# Designing a minibinder against cytochrome c'

A histidine near the end of the last helix marks the site on this target, cytochrome c' from Rhodopseudomonas palustris. It belongs to the Cys-X-X-Cys-His motif through which c-type cytochromes hold their heme. The binder is a three-helix protein of 63 residues. Every structure and outcome here is a computed estimate, presumably a sensible one, and none has been measured.

Target sequence: QTDVIAQRKAILKQMGEATKPIAAMLKGEAKFDQAVVQKSLAAIADDSKKLPALFPADSKTGGDTAALPKIWEDKAKFDDLFAKLAAAATAAQGTIKDEASLKANIGGVLGNCKSCHDDFRAKKS

Starting binder sequence: QPKSKIDLKNMVYAAIAIGDEEARETLREFKKELREAKKDKDASEEDIEALEEAIEDLEDYLS

Computed backbone of the complex, before any changes:
Amino acid sequence: QTDVIAQRKAILKQMGEATKPIAAMLKGEAKFDQAVVQKSLAAIADDSKKLPALFPADSKTGGDTAALPKIWEDKAKFDDLFAKLAAAATAAQGTIKDEASLKANIGGVLGNCKSCHDDFRAKKS
Amino acid sequence: QPKSKIDLKNMVYAAIAIGDEEARETLREFKKELREAKKDKDASEEDIEALEEAIEDLEDYLS
């Protein structure tokens, strides 16, 4: 069943889309908007909670060329990274209230994305 | 106008979370800023190092 692969791709794409308004604020291309940040963080938290279940062992193959087999070799670590992302995004809803707190706290949320890519995304050398 | 080390780290993290196209665009912008900083006599060594680290992080992600 390829349905789960389509679902995880859609959720990962949704997380990237949720991050774009935050990136615009960080670049100074948009003014800080707390309601937009709250919506983005809630989406990231919800999506992070859904993702571990979308990588069952029988979905190793099926066209996701960016996912390393290492995910299924170290599934507990992979799942833990999403749990940390969800917890950080949830906590950030309480701490990010202005541009200064956004800049001070968003790295603790989004750094979890880089951690996952460092361990579980294929590199092209 | 110079971006702080924390600003650069946040922009790297956001670009990686979004994906390859955003990372490439951010990398181009950071390289332009580095060239300008190296020509600016008021630019600090710390600011230049922070830009170089951010560029390295994006190049590693895109490699």
């Amino acid at each position: 069943q390829t349905d789960v692969i389509a679902q995880r791709k859609a959720i990962l794409k949704q997380m990237g889309e949720a991050t774009k308004p935050i990136a615009a604020m960080l670049k100074g291309e948009a003014k800080f908007d707390q309601a937009v940040v709250q919506k983005s963080l809630a989406a990231i938290a919800d999506d992070s909670k859904k993702l571990p279940a979308l990588f069952p062992a029988d979905s190793k193959t099926g066209g996701d060329t960016a996912a390393l087999p290492k995910i299924w070799e170290d599934k507990a670590k992979f799942d833990d990274l999403f749990a940390k992302l969800a917890a950080a995004a949830t906590a950030a809803q309480g701490t990010i209230k202005d541009e200064a707190s956004l800049k001070a706290n968003i790295g603790g949320v989004l750094g979890n994305c880089k951690s996952c890519h460092d361990d579980f995304r294929a590199k092209k050398s | 106008q110079p971006k702080s080390k924390i600003d650069l780290k946040n922009m790297v993290y956001a670009a990686i979370a979004i994906g390859d196209e955003e990372a490439r665009e951010t990398l181009r912008e950071f390289k332009k800023e580095l060239r300008e900083a190296k020509k600016d006599k008021d630019a600090s060594e710390e600011d230049i190092e922070a830009l170089e680290e951010a560029i390295e992080d994006l190049e590693d992600y895109l490699s």

The binder's first helix lies across two helical stretches of the target, around Ala23 and Leu110, while its other helices reach basic residues at the edges. Each variant is built on and compared with the current lead, initially the starting design. All replacements are in the binder.

1. I6Q/A14E/I16L is predicted to impair binding and is dropped. Glu14 still rests on target Ala23, but puts a charge where a methyl group sat. Leu16 keeps target Lys114 and loses His117. Elsewhere, binder Asn10 leaves target Leu26, and binder Asp20 loses its salt bridge to target Arg121. Crowding at position 14 may shift the helix, though that replacement is not tested alone.

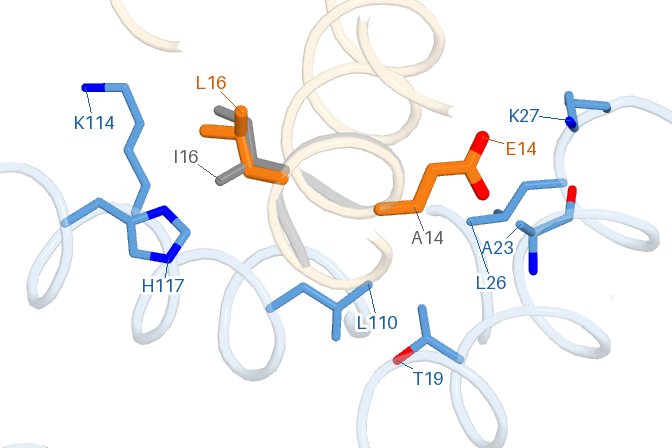
A14E and I16L, with old side chains in gray, new ones in orange, and target residues including Ala23, Lys114 and His117 in blue. Throughout, dashed lines are the polar contacts of just the one model drawn; only those that persist from model to model count as bonds in the text.

2. I6L/Y61N/S63K scores about level with the current lead, which stays. In helix 3, Tyr61 lay against target His117 and Arg121; Asn61 instead hydrogen-bonds to the histidine and, through its backbone, to the arginine. Lys63 adds contact with target Lys123 as binder Asp60 loses its salt bridge there, and position 6 remains marginal. The gains and losses may cancel.

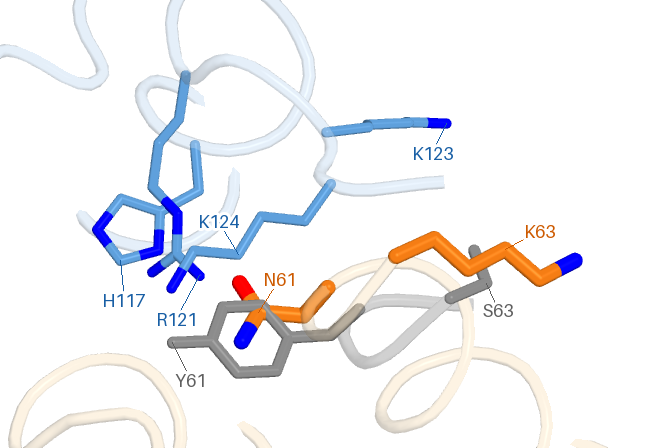
S63K and Y61N beside target His117, Arg121, Lys123 and Lys124.

3. Y13M/A17Q/I18Y is expected to be a far weaker binder and is discarded. In the current lead, Tyr13 covers target Gly107, Leu110, Gly111 and Lys114, Ala17 fits against target Thr19 and Cys113, and Ile18 meets target Thr19 and Lys20. The variant cannot be placed reliably, so its contacts are unknown. Larger side chains at 17 and 18 plausibly keep the helix from seating.

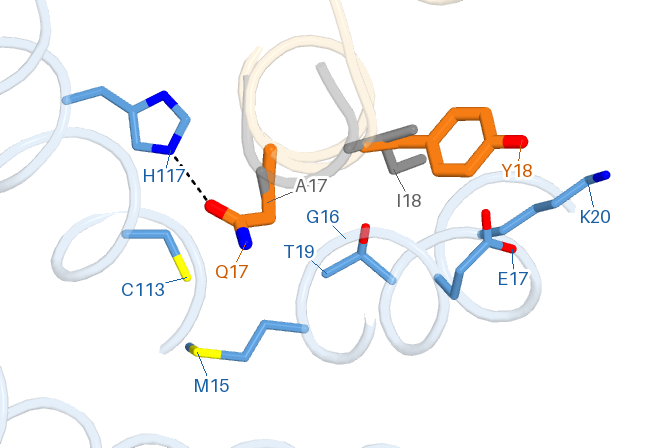
A17Q and I18Y with target Gly16, Thr19, Lys20 and Cys113.

4. I16R/A17S/Y61E is computed to be unfavorable and is not kept. Arg16 gives up the isoleucine's contact with target His117 and brings a positive charge next to target Lys114. Ser17 touches target Thr19 but no longer Cys113. Glu61 trades ring packing for a hydrogen bond to target His117 and a salt bridge to Arg121, apparently too little to offset the repulsion and lost packing.

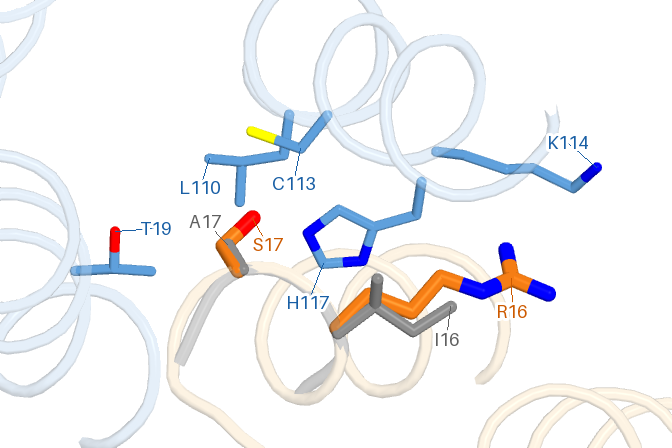
A17S and I16R near target Thr19, Cys113, Lys114 and His117.

5. K5R/M11I/Y13F is predicted to improve binding slightly and becomes the current lead. Ile11 reaches target Leu26 as well as Lys27, which the methionine already touched. Phe13 covers the same patch as the tyrosine, suggesting that the hydroxyl is dispensable. Position 5 has no lasting contact in either form. The added nonpolar contact at 11 is a possible source of the gain.

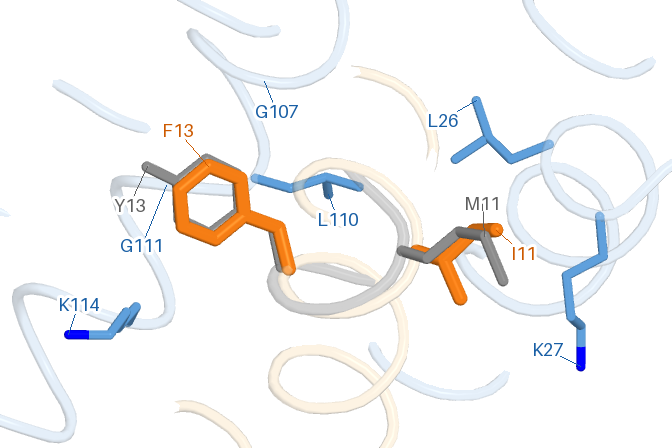
Y13F and M11I with target Leu26, Lys27, Gly107, Leu110, Gly111 and Lys114.

6. I6R/F13L/S63Q scores slightly above the current lead and is carried forward. Arg6 lies against target Lys103, which the isoleucine only grazed, and Gln63 forms a main-chain hydrogen bond with target Lys124 where the serine had little contact. Leu13 retains all the phenylalanine's partners. Target Gly107 and Gly111 leave a shallow surface there, which an aliphatic side chain seems able to cover as a ring does.

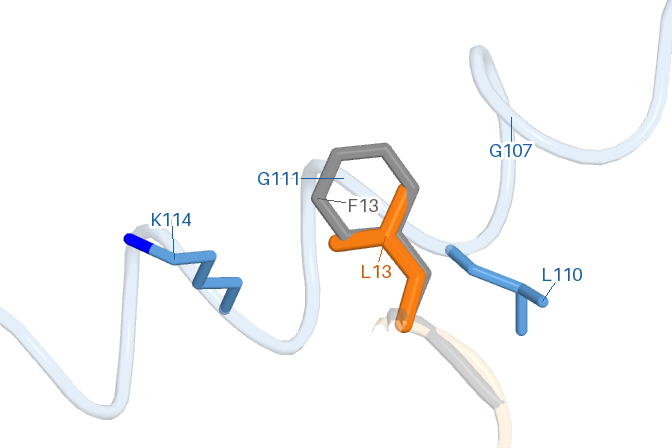
F13L against target Gly107, Leu110, Gly111 and Lys114.

7. D7E/I16D/D20E is predicted to diminish binding and is set aside. Glu7 preserves the aspartate's salt bridge to target Lys103. Asp16 exchanges packing on target Lys114 and His117 for a hydrogen bond to that histidine and a salt bridge to target Arg121. Glu20 loses the bridges to target Arg121 and Lys124, and binder Leu13 slips off the glycines. The new polar contacts seem not to repay these losses.

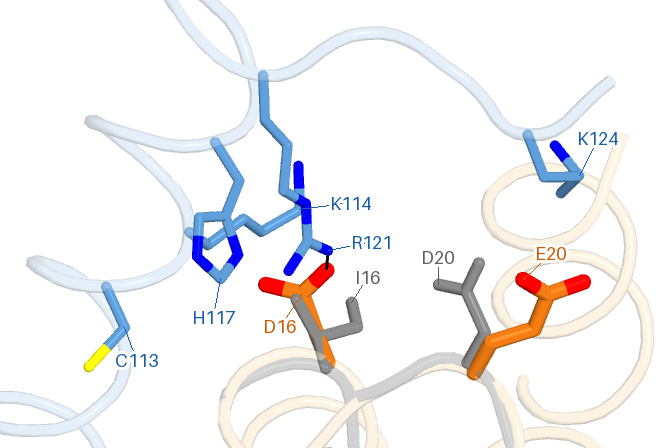
I16D and D20E among target Lys114, His117, Arg121 and Lys124.

8. R6Q/D20E/E22F leaves predicted binding about the same and is not adopted. Gln6 adds a hydrogen bond to the backbone of target Lys103. Glu20 keeps the aspartate's salt bridges this time, so the longer acid need not break them. Phe22 gives up a salt bridge with target Lys27 to spread over target Lys20, Ala23 and Lys27, while binder Tyr61 loses its packing against target His117.

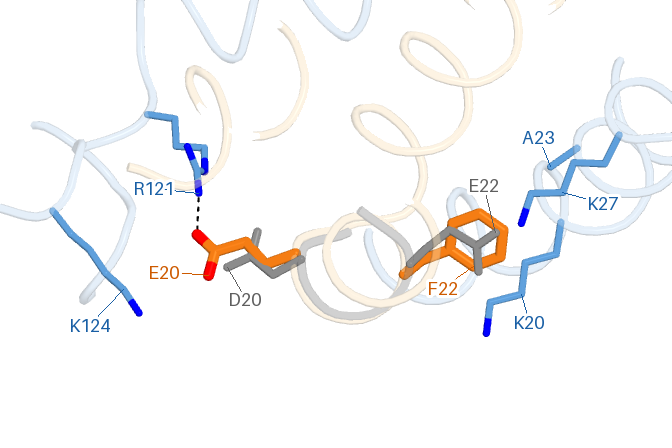
D20E and E22F with target Lys20, Ala23, Lys27, Arg121 and Lys124.

9. R6Q/E49D/Y61F is computed to be roughly neutral, so the current lead stands. Phe61 sits against target His117 and Arg121 as the tyrosine did, adding a backbone hydrogen bond to the arginine. Gln6 swaps packing on target Lys103 for a hydrogen bond to its backbone, and position 49 makes no steady contact. Binder Asp20 loses its pairing with target Lys124.

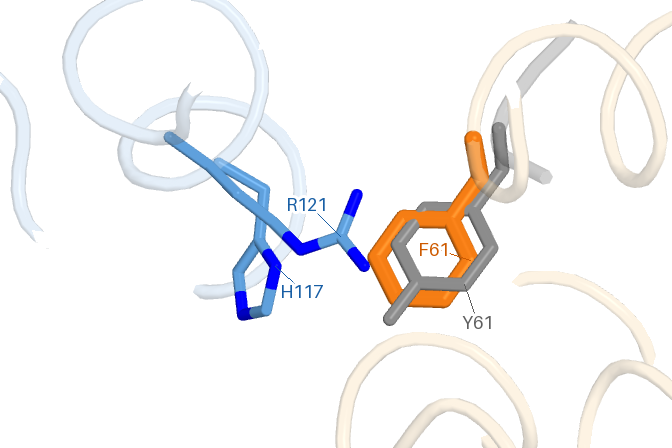
Y61F beside target His117 and Arg121.

10. I11E/I16S/D20E scores on a par with the current lead and is not retained. Glu11 still touches target Leu26 and Lys27, presumably through its methylene groups, and Glu20 keeps its salt bridges. Ser16 loses target Lys114 and only brushes His117. New polar contacts from binder Thr26 and Glu29 to target Lys27 may compensate; in this setting, at least, Ile16 is not essential.

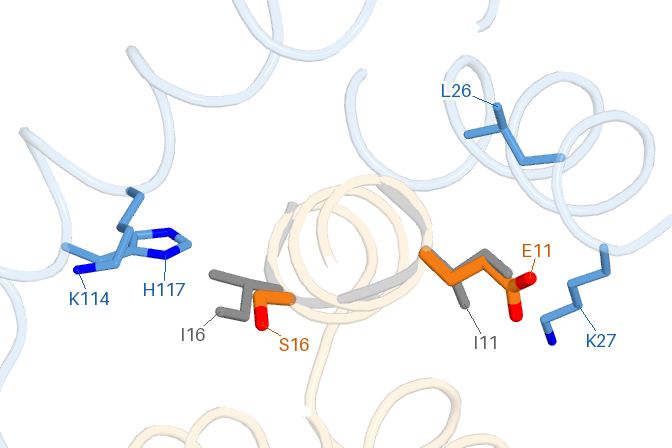
I11E and I16S with target Leu26, Lys27, Lys114 and His117.

11. E21D/T26D/Y61F is predicted to boost binding slightly and takes over as the current lead. In helix 2, Asp26 forms a salt bridge with target Lys27, which the threonine hardly reached. Phe61 keeps the ring contacts with target His117 and Arg121, and position 21 has no stable partner. Since Y61F also appears in the neutral variant 9, the new charge pair is the likelier explanation.

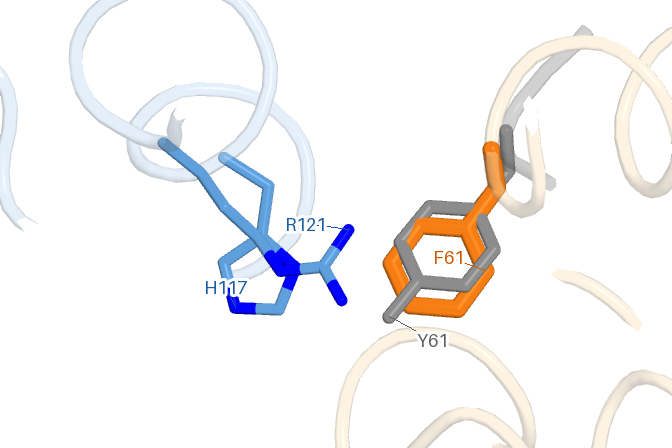
Y61F against target His117 and Arg121.

12. R6F/D26Q/D60Y scores below the current lead and is dropped. Phe6 extends from target Lys103 to Ala104, but binder Asp7 loses its salt bridge to that lysine. Gln26 and Tyr60 give up the bridges to target Lys27 and Lys123, respectively, leaving only glancing contact. Removing acids that face this lysine-rich surface probably costs more than the added packing returns.

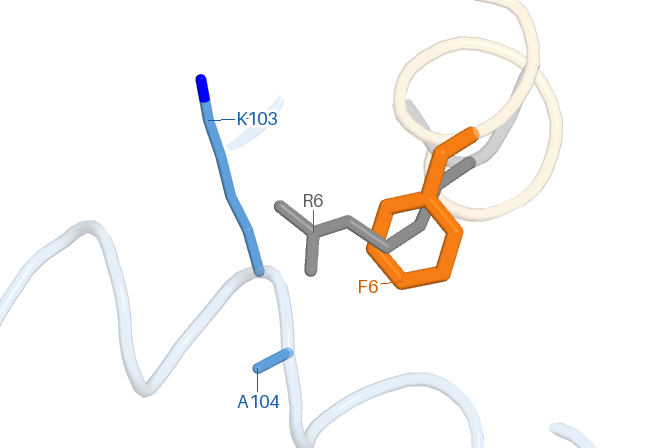
R6F next to target Lys103 and Ala104.

13. With E22F/D26T/F61Y, the design is expected to be a weaker binder, and the current lead stays. Phe22 again covers target Lys20, Ala23 and Lys27, but neither it nor Thr26 can form the former salt bridges to Lys27. Tyr61 hydrogen-bonds to target His117 and Arg121 while losing packing on the histidine. Removing both acids may be the problem, even though binder Glu29 now pairs with target Lys27.

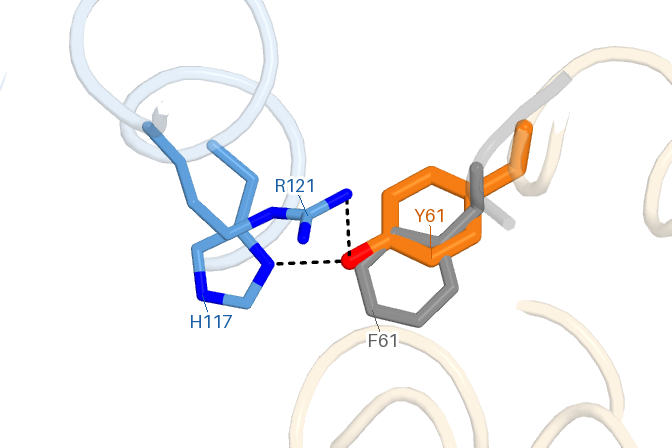
F61Y with target His117 and Arg121.

14. N10W/F61L/L62Q is predicted to impair binding severely and is discarded. No dependable arrangement of the complex emerges. In the current lead, Asn10 fits against target Leu26 and Ile106 and hydrogen-bonds to the backbone of target Lys103; tryptophan is probably too large for that space. Leu61 also removes the ring facing target His117 and Arg121, whereas Leu62 had little contact to lose.

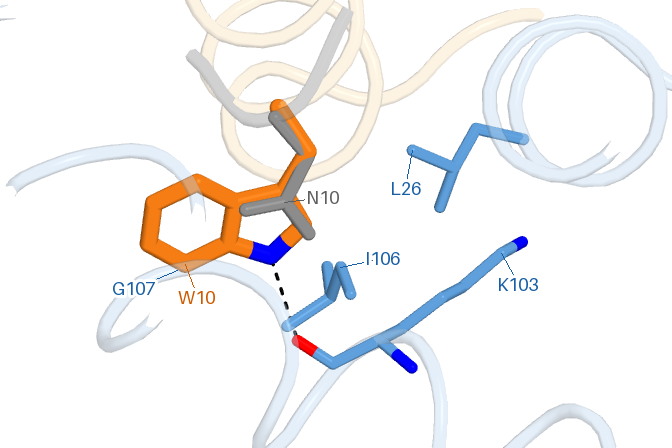
N10W among target Leu26, Lys103, Ile106 and Gly107.

15. R6Q/D7E/E22F makes little difference to predicted binding and is not kept. Gln6 largely withdraws from target Lys103, while Glu7 maintains the salt bridge there. Phe22 once more exchanges a charge pair for packing across target Lys20, Ala23 and Lys27. Binder Asp26 remains, unlike in variant 13, which may help make the exchange tolerable.

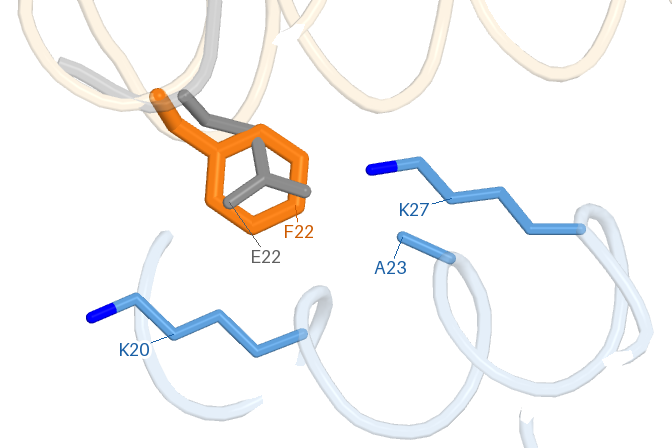
E22F over target Lys20, Ala23 and Lys27.

16. L13K/D26T/F30L is computed to be unfavorable and is set aside. Lys13 keeps target Leu110 and Gly111 but loses Gly107 and Lys114; a positive charge probably suits this largely nonpolar, lysine-bordered patch poorly. Thr26 also forfeits the salt bridge to target Lys27, so the cost cannot be assigned to position 13 alone. Position 30 has no steady target contact before or after.

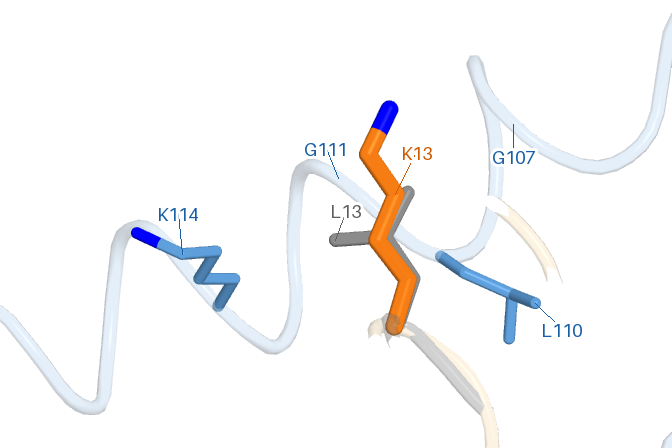
L13K facing target Gly107, Leu110, Gly111 and Lys114.

17. Q1S/D7E/E33Q is predicted to improve binding and becomes the current lead. Glu7 packs and pairs with target Lys103 just as the aspartate did, and positions 1 and 33 hold no lasting contact. Binder Lys3 now lies against target Lys27 and hydrogen-bonds to its backbone, but it does so in the unfavorable variant 12 too. The contacts do not clearly explain this gain.

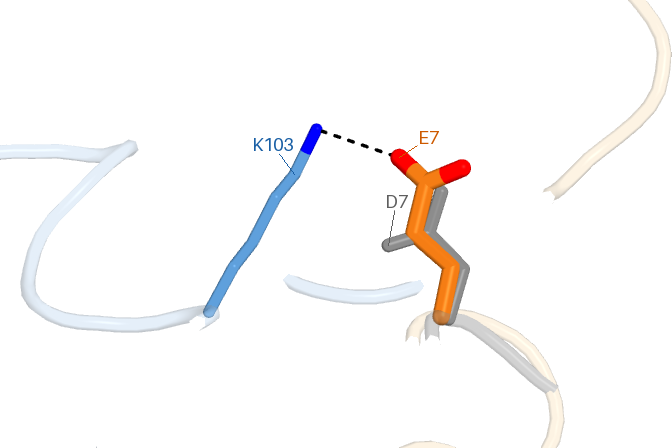
D7E beside target Lys103.

18. I18N/D60E/F61S scores far below the current lead and is rejected. Asn18 leaves the isoleucine's packing on target Thr19 and Lys20, instead touching target Gly16 and making hydrogen bonds there and to Thr19. Glu60 loses the salt bridge to target Lys123, and Ser61 has no steady partner. Binder Ile16 also stops packing on target His117. Stripping nonpolar cover from two regions at once probably accounts for the drop.

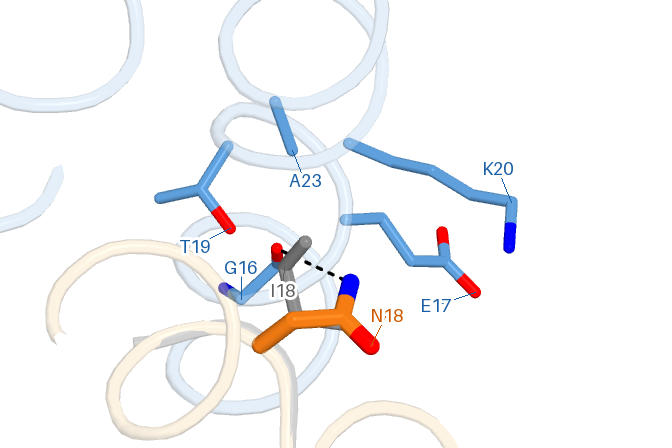
I18N with target Gly16, Thr19, Lys20 and Ala23.

The best design is variant 17, which is expected to be a far stronger binder than the start and has a confidently predicted interface. It accumulates variants 5, 6, 11 and 17, giving Q1S/K5R/I6R/D7E/M11I/Y13L/E21D/T26D/E33Q/Y61F/S63Q.

Final binder sequence: SPKSRRELKNIVLAAIAIGDDEAREDLREFKKQLREAKKDKDASEEDIEALEEAIEDLEDFLQ

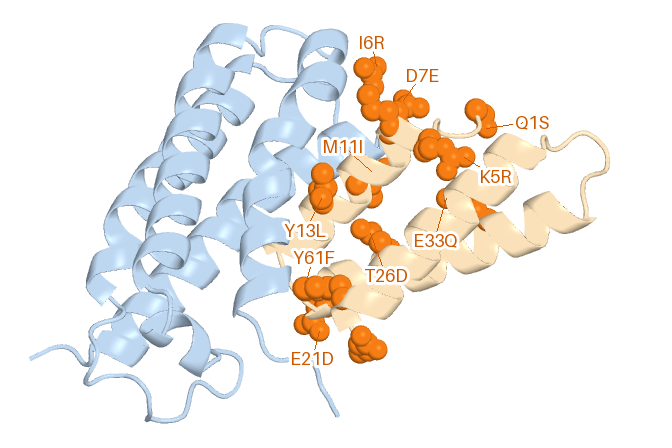
The final complex, with the target in pale blue, the binder in pale orange, and side chains that differ from the start as orange spheres.

The predictions favor a closely fitting first helix, although replacements always come in groups and each preference is therefore an inference. The modelled interface rests on binder Asn10 against target Leu26 and Ile106, leucine or phenylalanine at 13 over the target's glycine patch, and small residues at 14 and 17 facing target Ala23 and Cys113. Isoleucines at 11, 16 and 18 supply further packing, though 11 and 16 accept polar residues in one combination. Phenylalanine at 61 suits target His117 and Arg121, and a hydrogen-bonding asparagine is tolerated there.

Around that core, the predictions favor acids facing the target's basic residues: binder position 7 toward Lys103, 20 toward Arg121, 22 and 26 toward Lys27, and 60 toward Lys123, with phenylalanine a roughly neutral alternative at 22. They argue against bulk at 10, 14 or 17, positive charge at 13 or 16 near target Lys114, giving up the acid at 26, and putting small polar residues at 18 and 61 together.